The target is a bacterial thioredoxin-like fold domain-containing protein.

Target sequence: MIIKILGAGCDKCDKSYDNAVKAAADLGIEVEIEKVEDLITMMKYGIMTTPGIVVDEKVVMVGRVPKVEEFKSMIRA

Starting minibinder: NNNKLDEKRVRELFELLEIQYEMVEMLERKIRAGEDVEVLEEKASMLGRQQNVLEKLIKKVPKKKQKELRKFLARVKKKFERVKALLEEYKANQ

Modelled complex:
Amino acid sequence: MIIKILGAGCDKCDKSYDNAVKAAADLGIEVEIEKVEDLITMMKYGIMTTPGIVVDEKVVMVGRVPKVEEFKSMIRA
Amino acid sequence: NNNKLDEKRVRELFELLEIQYEMVEMLERKIRAGEDVEVLEEKASMLGRQQNVLEKLIKKVPKKKQKELRKFLARVKKKFERVKALLEEYKANQ
Repeated sequence: MIIKILGAGCDKCDKSYDNAVKAAADLGIEVEIEKVEDLITMMKYGIMTTPGIVVDEKVVMVGRVPKVEEFKSMIRA
Repeated sequence: NNNKLDEKRVRELFELLEIQYEMVEMLERKIRAGEDVEVLEEKASMLGRQQNVLEKLIKKVPKKKQKELRKFLARVKKKFERVKALLEEYKANQ
């Protein structure tokens, strides 16, 4: 499983990354978590607002910071 | 080798321009649906930034292959200008 946090160096993007790391740690599940700042990659996913949350190539949330529990739901899905 | 790579880059740029045009149309629909102004402005800003990156990528393609890409980008930008004008009208009526 790969989780991509799409956004250009913003506090919301950093918080989203931290929440994803914590969610994976809490579940004891190994998840690859990447920050992506590339605008062309965002365009390929159709993302107009950040952070963009992509799980295994599917956009699951845009424009707000997911809570740790929301990331746990994404990982378990 | 270089010609195959250039043809692939040109096809990818046309695909990105198609996506960008569709995203501009989506912004138009979001404005008409009454989405929040701050969210709409963020979307418009992102689309503008993405178009600037596309323009830079088009300039890296050999000049003889740029004509149709630049025409498509001009169509995207023209549509985007109309949608930005719609956004300003929407903001004025809030």

All structures and binding effects here are computed rather than measured, so they may be mistaken.

## Design 1: L16D

Q: What happens when Leu16, in the binder's first helix, becomes aspartate?

A: The modelled interface improves. Leu16 rests against the target's Ile40, Met43 and Lys44. Asp16 gives up Ile40, keeps Met43 and forms a salt bridge with Lys44, and that charge pairing may help in this setting.

Other binder residues adjust too: Gln20 reaches the target's Met43, Gln50 reaches Leu39, Leu54 shifts from Met43 to Ile40, and Leu57 loses Ile40. The gain could therefore owe something to repacking. L16D becomes the baseline.

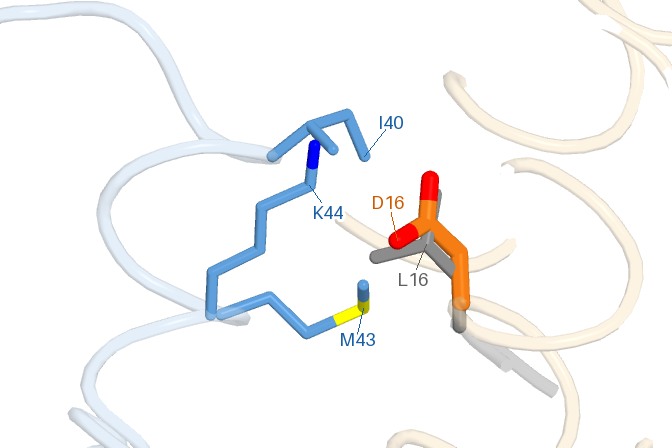
L16D beside the target's Ile40, Met43 and Lys44, with the old side chain in gray, the new one in orange and target residues in blue. These views use one predicted model apiece and draw its polar contacts as dashes; the text follows the consensus of the predictions, so the two can differ.

## Design 2: D16K/V53H

Q: How does the binder fare with lysine at position 16 and histidine at position 53, in its second helix?

A: The pair is predicted to be strongly deleterious, and no reliable bound pose emerges. Lysine puts a positive charge where Asp16 pairs with the target's Lys44. Histidine brings a larger, polar ring to where Val53 meets the target's hydrophobic Leu39 and Ile40. Charge repulsion and poor packing are both plausible, but their effects cannot be separated here. The baseline stays.

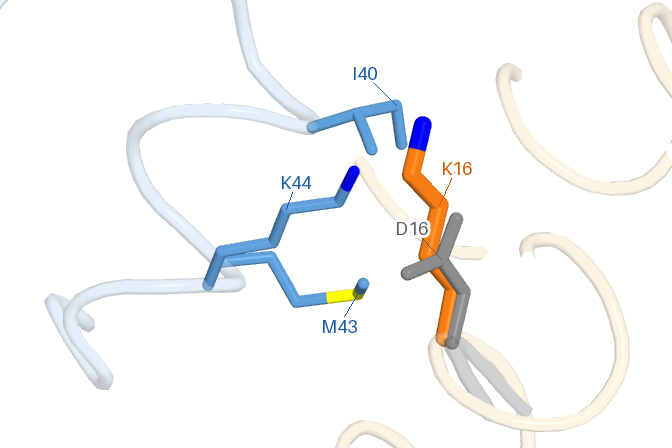
D16K, laid onto the earlier design's pose, with the target's Ile40, Met43 and Lys44.

## Design 3: Q20L/L54M

Q: What about leucine at position 20 of the first helix, together with methionine at position 54 of the second?

A: Predicted affinity falls sharply. In the baseline, Gln20 lies against the target's Met43 and Leu54 against Ile40, but the variant cannot be placed on the target with confidence. Both new side chains are hydrophobic, so simply matching a greasy surface appears insufficient. This design alone cannot tell us which mutation matters, and neither is kept.

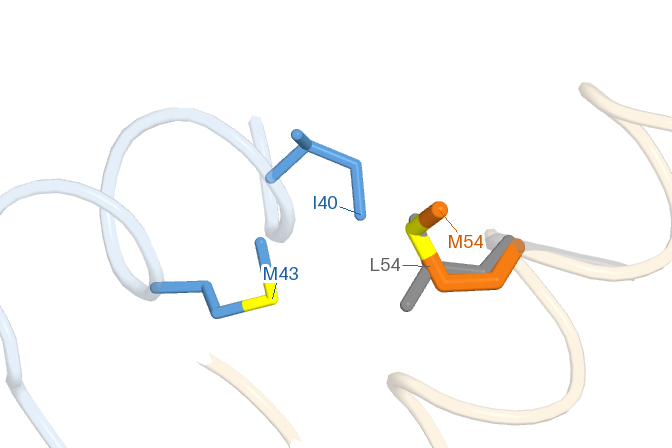
L54M, overlaid on the earlier design's pose, near the target's Ile40 and Met43.

## Design 4: Q50Y

Q: What does tyrosine do in place of Gln50, midway along the binder's second helix?

A: It outperforms the baseline in silico. Gln50 touches the target's Leu39 and Met43 and hydrogen-bonds to the backbone of Ile47. Tyr50 preserves these interactions and adds packing against Met42 and Ile47. The likely advantage is a broad ring that covers hydrophobic side chains while its hydroxyl can still satisfy the backbone.

Nearby, the binder's Leu57 regains Ile40, while its Met23 loses Met43 and its Met46 loses Leu39. The baseline is now L16D/Q50Y.

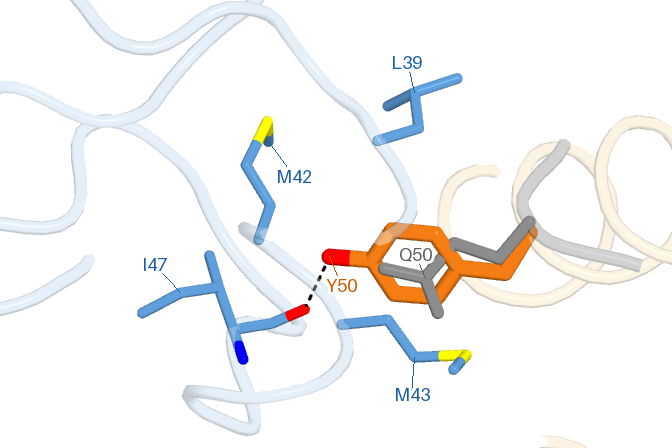
Q50Y among the target's Leu39, Met42, Met43 and Ile47.

## Design 5: L54F

Q: How does phenylalanine compare with the binder's Leu54, a turn further along the helix?

A: The swap is computed to be highly unfavorable. Leu54 sits against the target's Ile40, whereas the Phe54 variant has no dependable pose. Phenylalanine is also hydrophobic, but its ring is larger and flat, so the position may be sensitive to shape. Leucine stays.

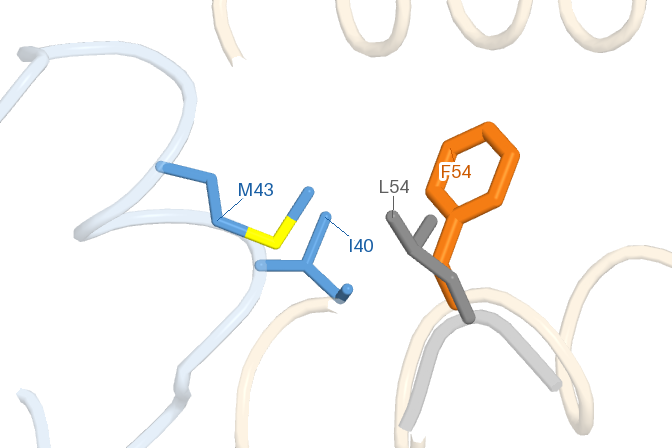
L54F with the target's Ile40 and Met43.

## Design 6: K43P

Q: What follows from replacing Lys43, in the binder's second helix, with proline?

A: The modelled interface deteriorates badly, leaving no trustworthy pose. Lys43 lies along Met48 and Thr49 in a target loop. Proline lacks lysine's reach and has no backbone amide hydrogen to support a helix. It probably both removes the loop contacts and distorts the helix that carries Tyr50. The mutation is dropped.

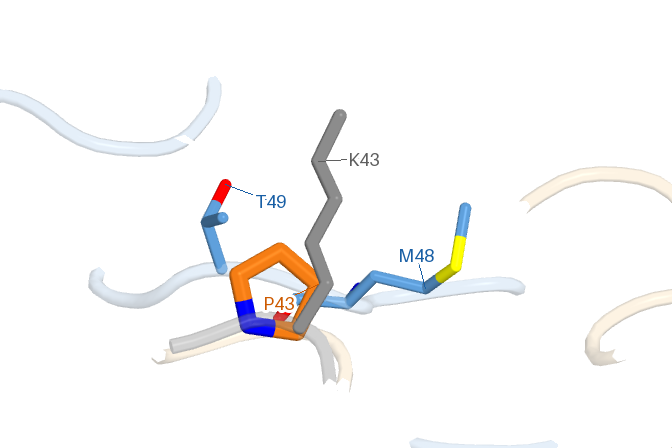
K43P, superimposed on the earlier design's pose, beside the target's Met48 and Thr49.

## Design 7: Q20L

Q: What does leucine at binder position 20 do on its own?

A: It is predicted to be neutral. Gln20 packs against the target's Met43, while Leu20 only grazes it, so that contact seems dispensable. This also casts suspicion on L54M in design 3, although the baseline has since acquired Tyr50 and the comparison is imperfect. Q20L alone is not adopted.

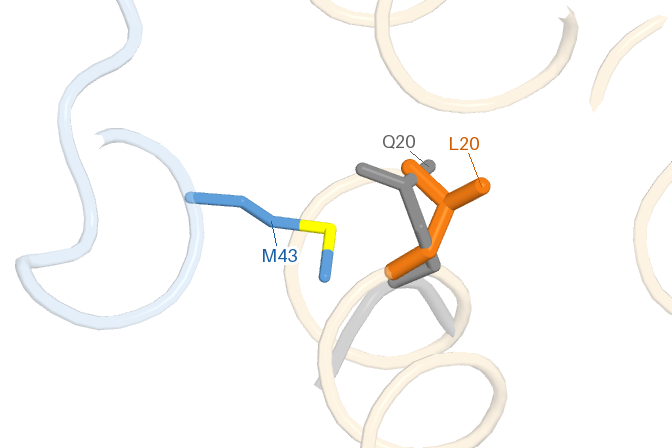
Q20L next to the target's Met43.

## Design 8: Q20L/M23L

Q: What if Gln20 and Met23, a turn apart in the binder's first helix, both become leucine?

A: Predicted affinity rises. Leu20 again just brushes the target's Met43, and Leu23 meets the same loop residues as Met23, namely Gly46 and Met48.

Because Q20L alone is neutral, the gain appears to need M23L, either by itself or in partnership with Leu20. The contacts do not show why. One possibility is that leucine, being less flexible than methionine, settles against the loop at a lower cost. Both mutations carry forward, making the baseline L16D/Q20L/M23L/Q50Y.

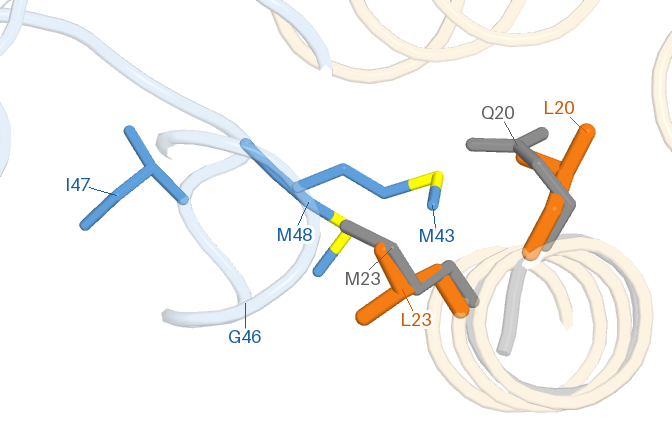
Q20L/M23L with the target's Met43, Gly46, Ile47 and Met48.

## Design 9: V53A

Q: What is the effect of trimming Val53, in the binder's second helix, to alanine?

A: Predicted affinity holds about steady. Val53 contacts the target's Ile40, and Ala53 contacts neighboring Leu39 instead. Trading one hydrophobic partner for another may explain the even result, and either small nonpolar residue seems acceptable here. The baseline keeps valine.

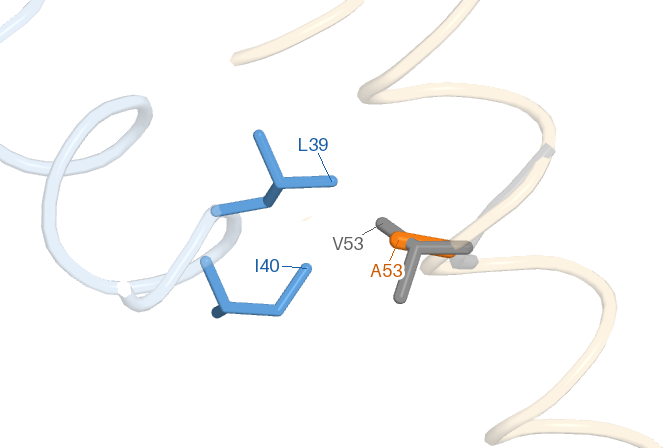
V53A beside the target's Leu39 and Ile40.

## Design 10: L57E

Q: How does a negative charge fare at Leu57, further along the same helix?

A: The variant performs about as well as the baseline in silico. Glu57 touches the target's Ile40, as Leu57 does. Its methylene groups may supply that contact while the carboxylate points toward water, as would suit a position at the rim of the interface. Leu57 is retained.

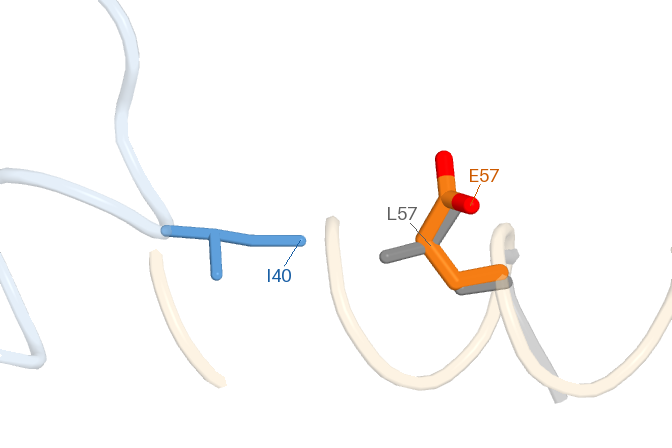
L57E near the target's Ile40.

## Design 11: L27F

Q: What comes of enlarging Leu27, in the binder's first helix, to phenylalanine?

A: The modelled interface is essentially no better or worse. Leu27 has no consistent contact with the target, and Phe27 only skims Met48. Meanwhile, the binder's Ile19 loses its contact with the target's Lys44. Position 27 seems too peripheral for the ring to add useful packing, and the baseline stands.

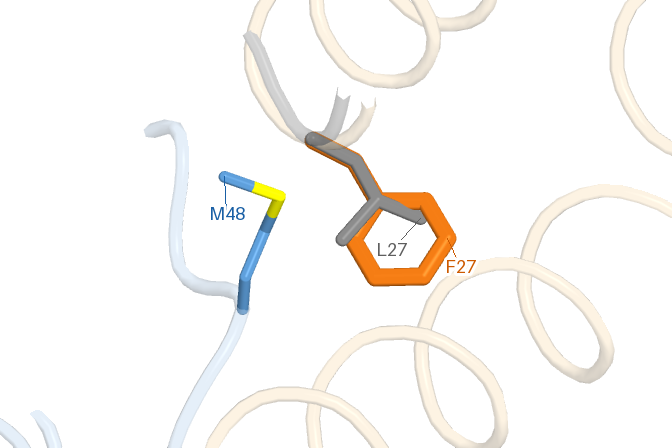
L27F with the target's Met48.

## Design 12: V39H

Q: What happens with histidine in place of Val39, near the start of the binder's second helix?

A: It underperforms by a wide margin in silico. Val39 makes only glancing contact with the target's Thr49, and His39 makes no lasting target contact. Elsewhere, the binder's Lys30 gains a contact with Met48, but its Glu42 loses a hydrogen bond to the backbone of the target's Thr50.

That lost bond is a plausible cause. A residue that contributes little directly may still influence how its neighbors meet the target. Val39 stays.

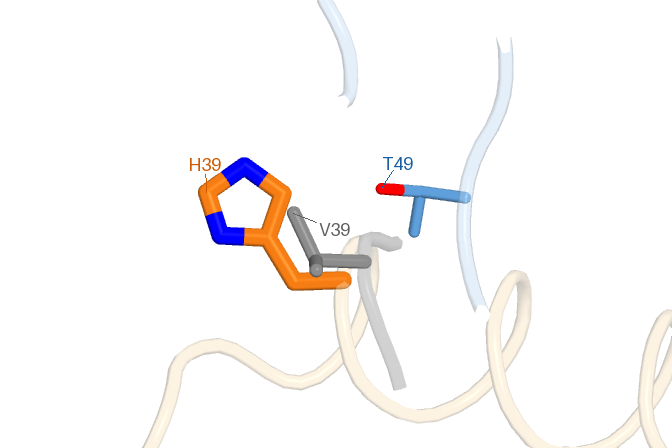
V39H near the target's Thr49.

## Design 13: Y50M

Q: How does methionine compare with the binder's Tyr50?

A: The mutation is computed to be unfavorable. Met50 still meets the target's Met42 and Met43, but loses Leu39 and Ile47, including the backbone hydrogen bond. The binder's Leu20 and Leu23 pick up contacts with Met43, while Leu57 lets go of Ile40. A slender hydrophobic chain apparently cannot replace both the ring's coverage and its polar tip, so Tyr50 remains.

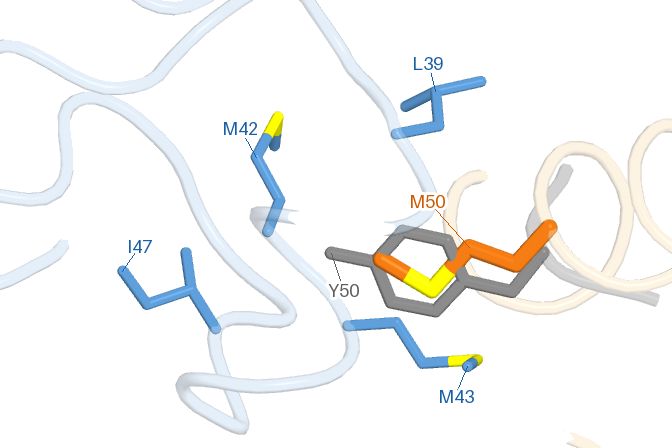
Y50M amid the target's Leu39, Met42, Met43 and Ile47.

## Design 14: Y50F

Q: What does removing only the hydroxyl of the binder's Tyr50 do?

A: Predicted affinity falls. Phe50 keeps the packing against the target's Leu39, Met42 and Met43, but neither touches Ile47 nor hydrogen-bonds to its backbone. Since the two side chains share the same ring, this is good evidence that the hydroxyl contributes, probably by anchoring the ring to the target loop. The baseline is unchanged.

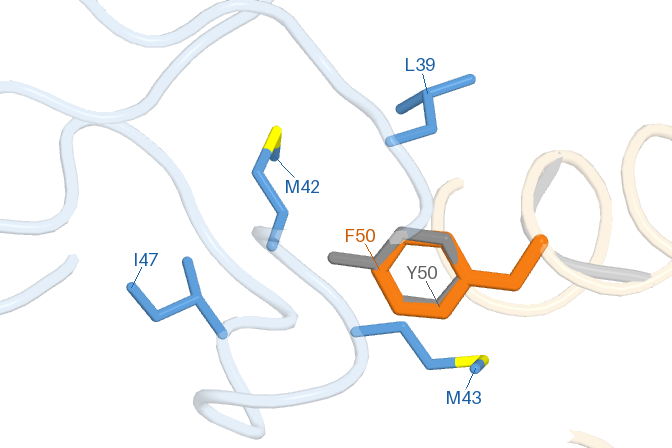
Y50F with the target's Leu39, Met42, Met43 and Ile47.

## Design 15: Y50Q

Q: What if binder position 50 returns to its original glutamine?

A: The reversion is predicted to be severely deleterious. Tyr50 spans the target's Leu39, Met42, Met43 and Ile47, while the Gln50 variant yields no credible pose to compare with it.

Glutamine does form the backbone hydrogen bond in earlier designs, and this variant differs from design 1 only by Q20L/M23L. The contacts do not explain so large a drop, but those leucines may make the binder more reliant on the ring. Tyrosine is kept.

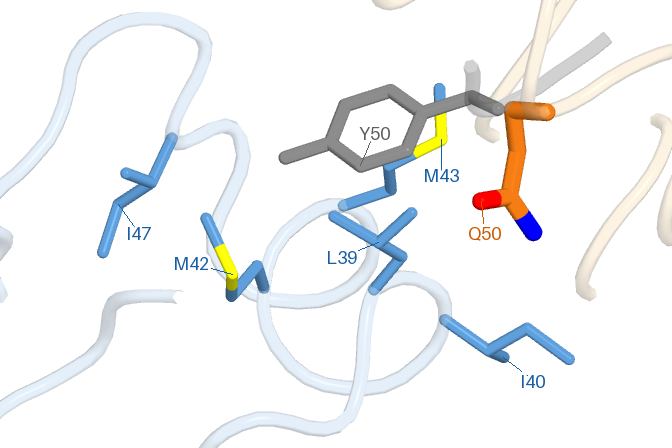
Y50Q alongside the target's Leu39, Ile40, Met42, Met43 and Ile47.

## Design 16: D16L

Q: And what if binder position 16 goes back to leucine?

A: This is computed to be neutral. In the current baseline, Asp16 touches the target's Met43 but no longer forms the salt bridge with Lys44. Leu16 reaches Ile40, Met43 and Lys44, while the binder's Ile19 loses Lys44 and its Leu54 loses Ile40.

These gains and losses may cancel. Aspartate's advantage in design 1 thus seems to depend on the surrounding sequence. Asp16 stays in the baseline.

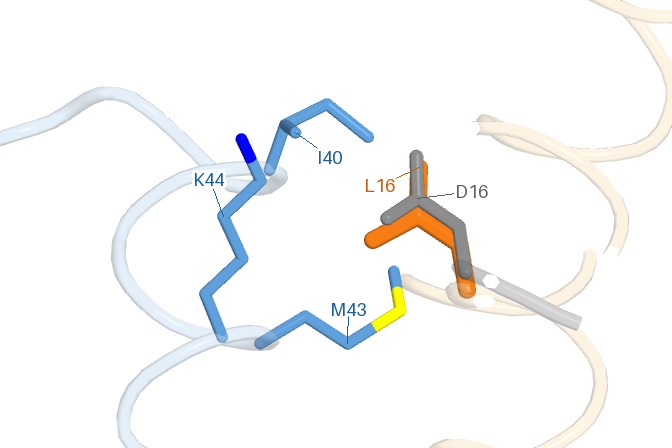
D16L beside the target's Ile40, Met43 and Lys44.

## Design 17: L54D

Q: How does aspartate do at position 54 of the binder's second helix?

A: The modelled interface deteriorates drastically, and the pose becomes uncertain. In this baseline, Leu54 nestles against the target's Ile40 and Met43. Aspartate would bring a charge to that hydrophobic patch, which is generally costly. Since the designs with methionine or phenylalanine here also fare badly, both leucine's shape and its nonpolar character probably matter. It is retained.

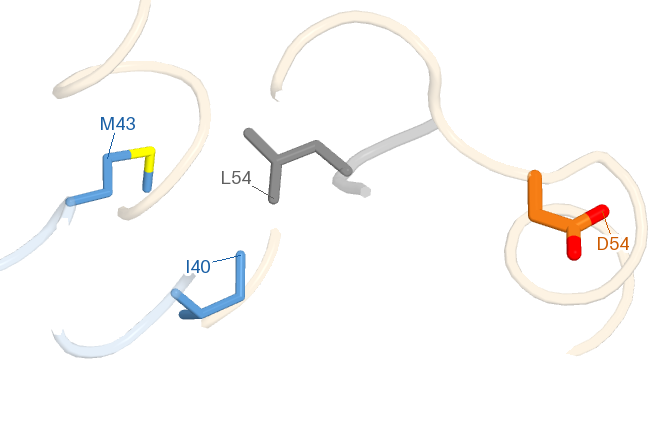
L54D, placed on the earlier design's pose, with the target's Ile40 and Met43.

## Design 18: D16S

Q: What does a small, uncharged serine do in place of the binder's Asp16?

A: Predicted affinity is roughly unchanged. Asp16 rests on the target's Met43, whereas Ser16 only lightly touches Ile40, Met43 and Lys44. With aspartate, leucine and serine performing alike, neither a negative charge nor extensive packing seems necessary here in this background. The mutation is not taken up.

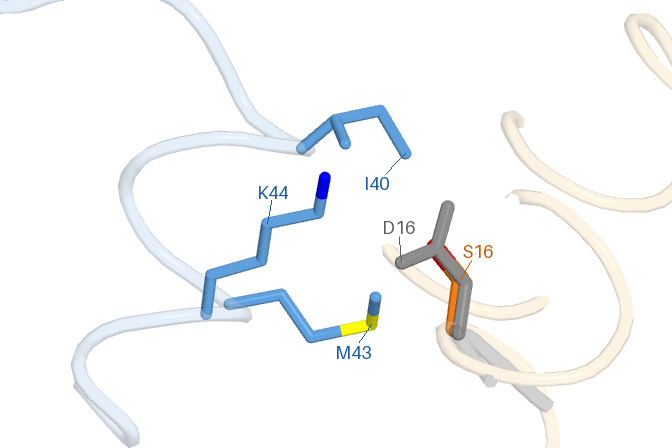
D16S with the target's Ile40, Met43 and Lys44.

## The overall result

The best binder is design 8, which carries L16D/Q20L/M23L/Q50Y. It far outperforms the starting design in silico, and its interface is predicted with confidence.

Final sequence: NNNKLDEKRVRELFEDLEILYELVEMLERKIRAGEDVEVLEEKASMLGRYQNVLEKLIKKVPKKKQKELRKFLARVKKKFERVKALLEEYKANQ

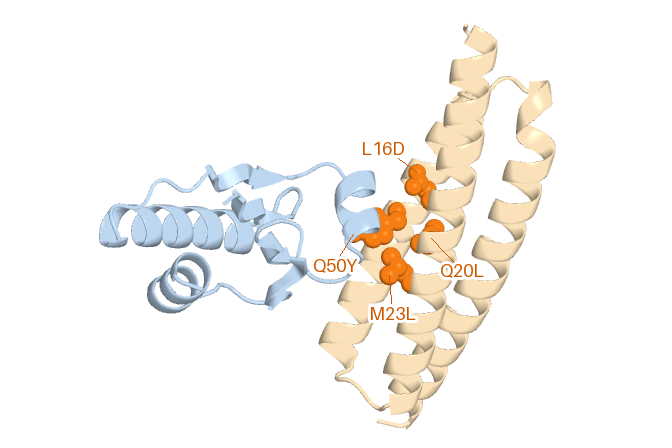
The whole final complex, with the target in pale blue, the binder in pale orange and the side chains that differ from the start as orange spheres.

## What this target wants

The predictions favor a binder that covers the target's hydrophobic Leu39, Ile40, Met42 and Met43 and also engages the loop from Gly46 to Thr50. Tyrosine at binder position 50 links the two, with a ring for packing and a hydroxyl for the Ile47 backbone. Position 54 favors leucine against Ile40 and Met43, and leucine at 23, tested together with Leu20, suits Gly46 and Met48.

The binder's Met26, Lys43, Met46 and Leu47 surround the target's Met48, while its Ile19 and Arg49 meet Met43 and Leu39, respectively. Of these, only Lys43 is varied here. The hydrogen bond from the binder's Glu42 to the target's Thr50 backbone also looks worth preserving.

There is more freedom at binder positions 16 (aspartate, leucine or serine), 27 (leucine or phenylalanine), 53 (valine or alanine) and 57 (leucine or glutamate). The predictions argue against replacing Tyr50, putting phenylalanine or aspartate at 54, introducing proline at 43 or histidine at 39, and using the pairs D16K/V53H or Q20L/L54M.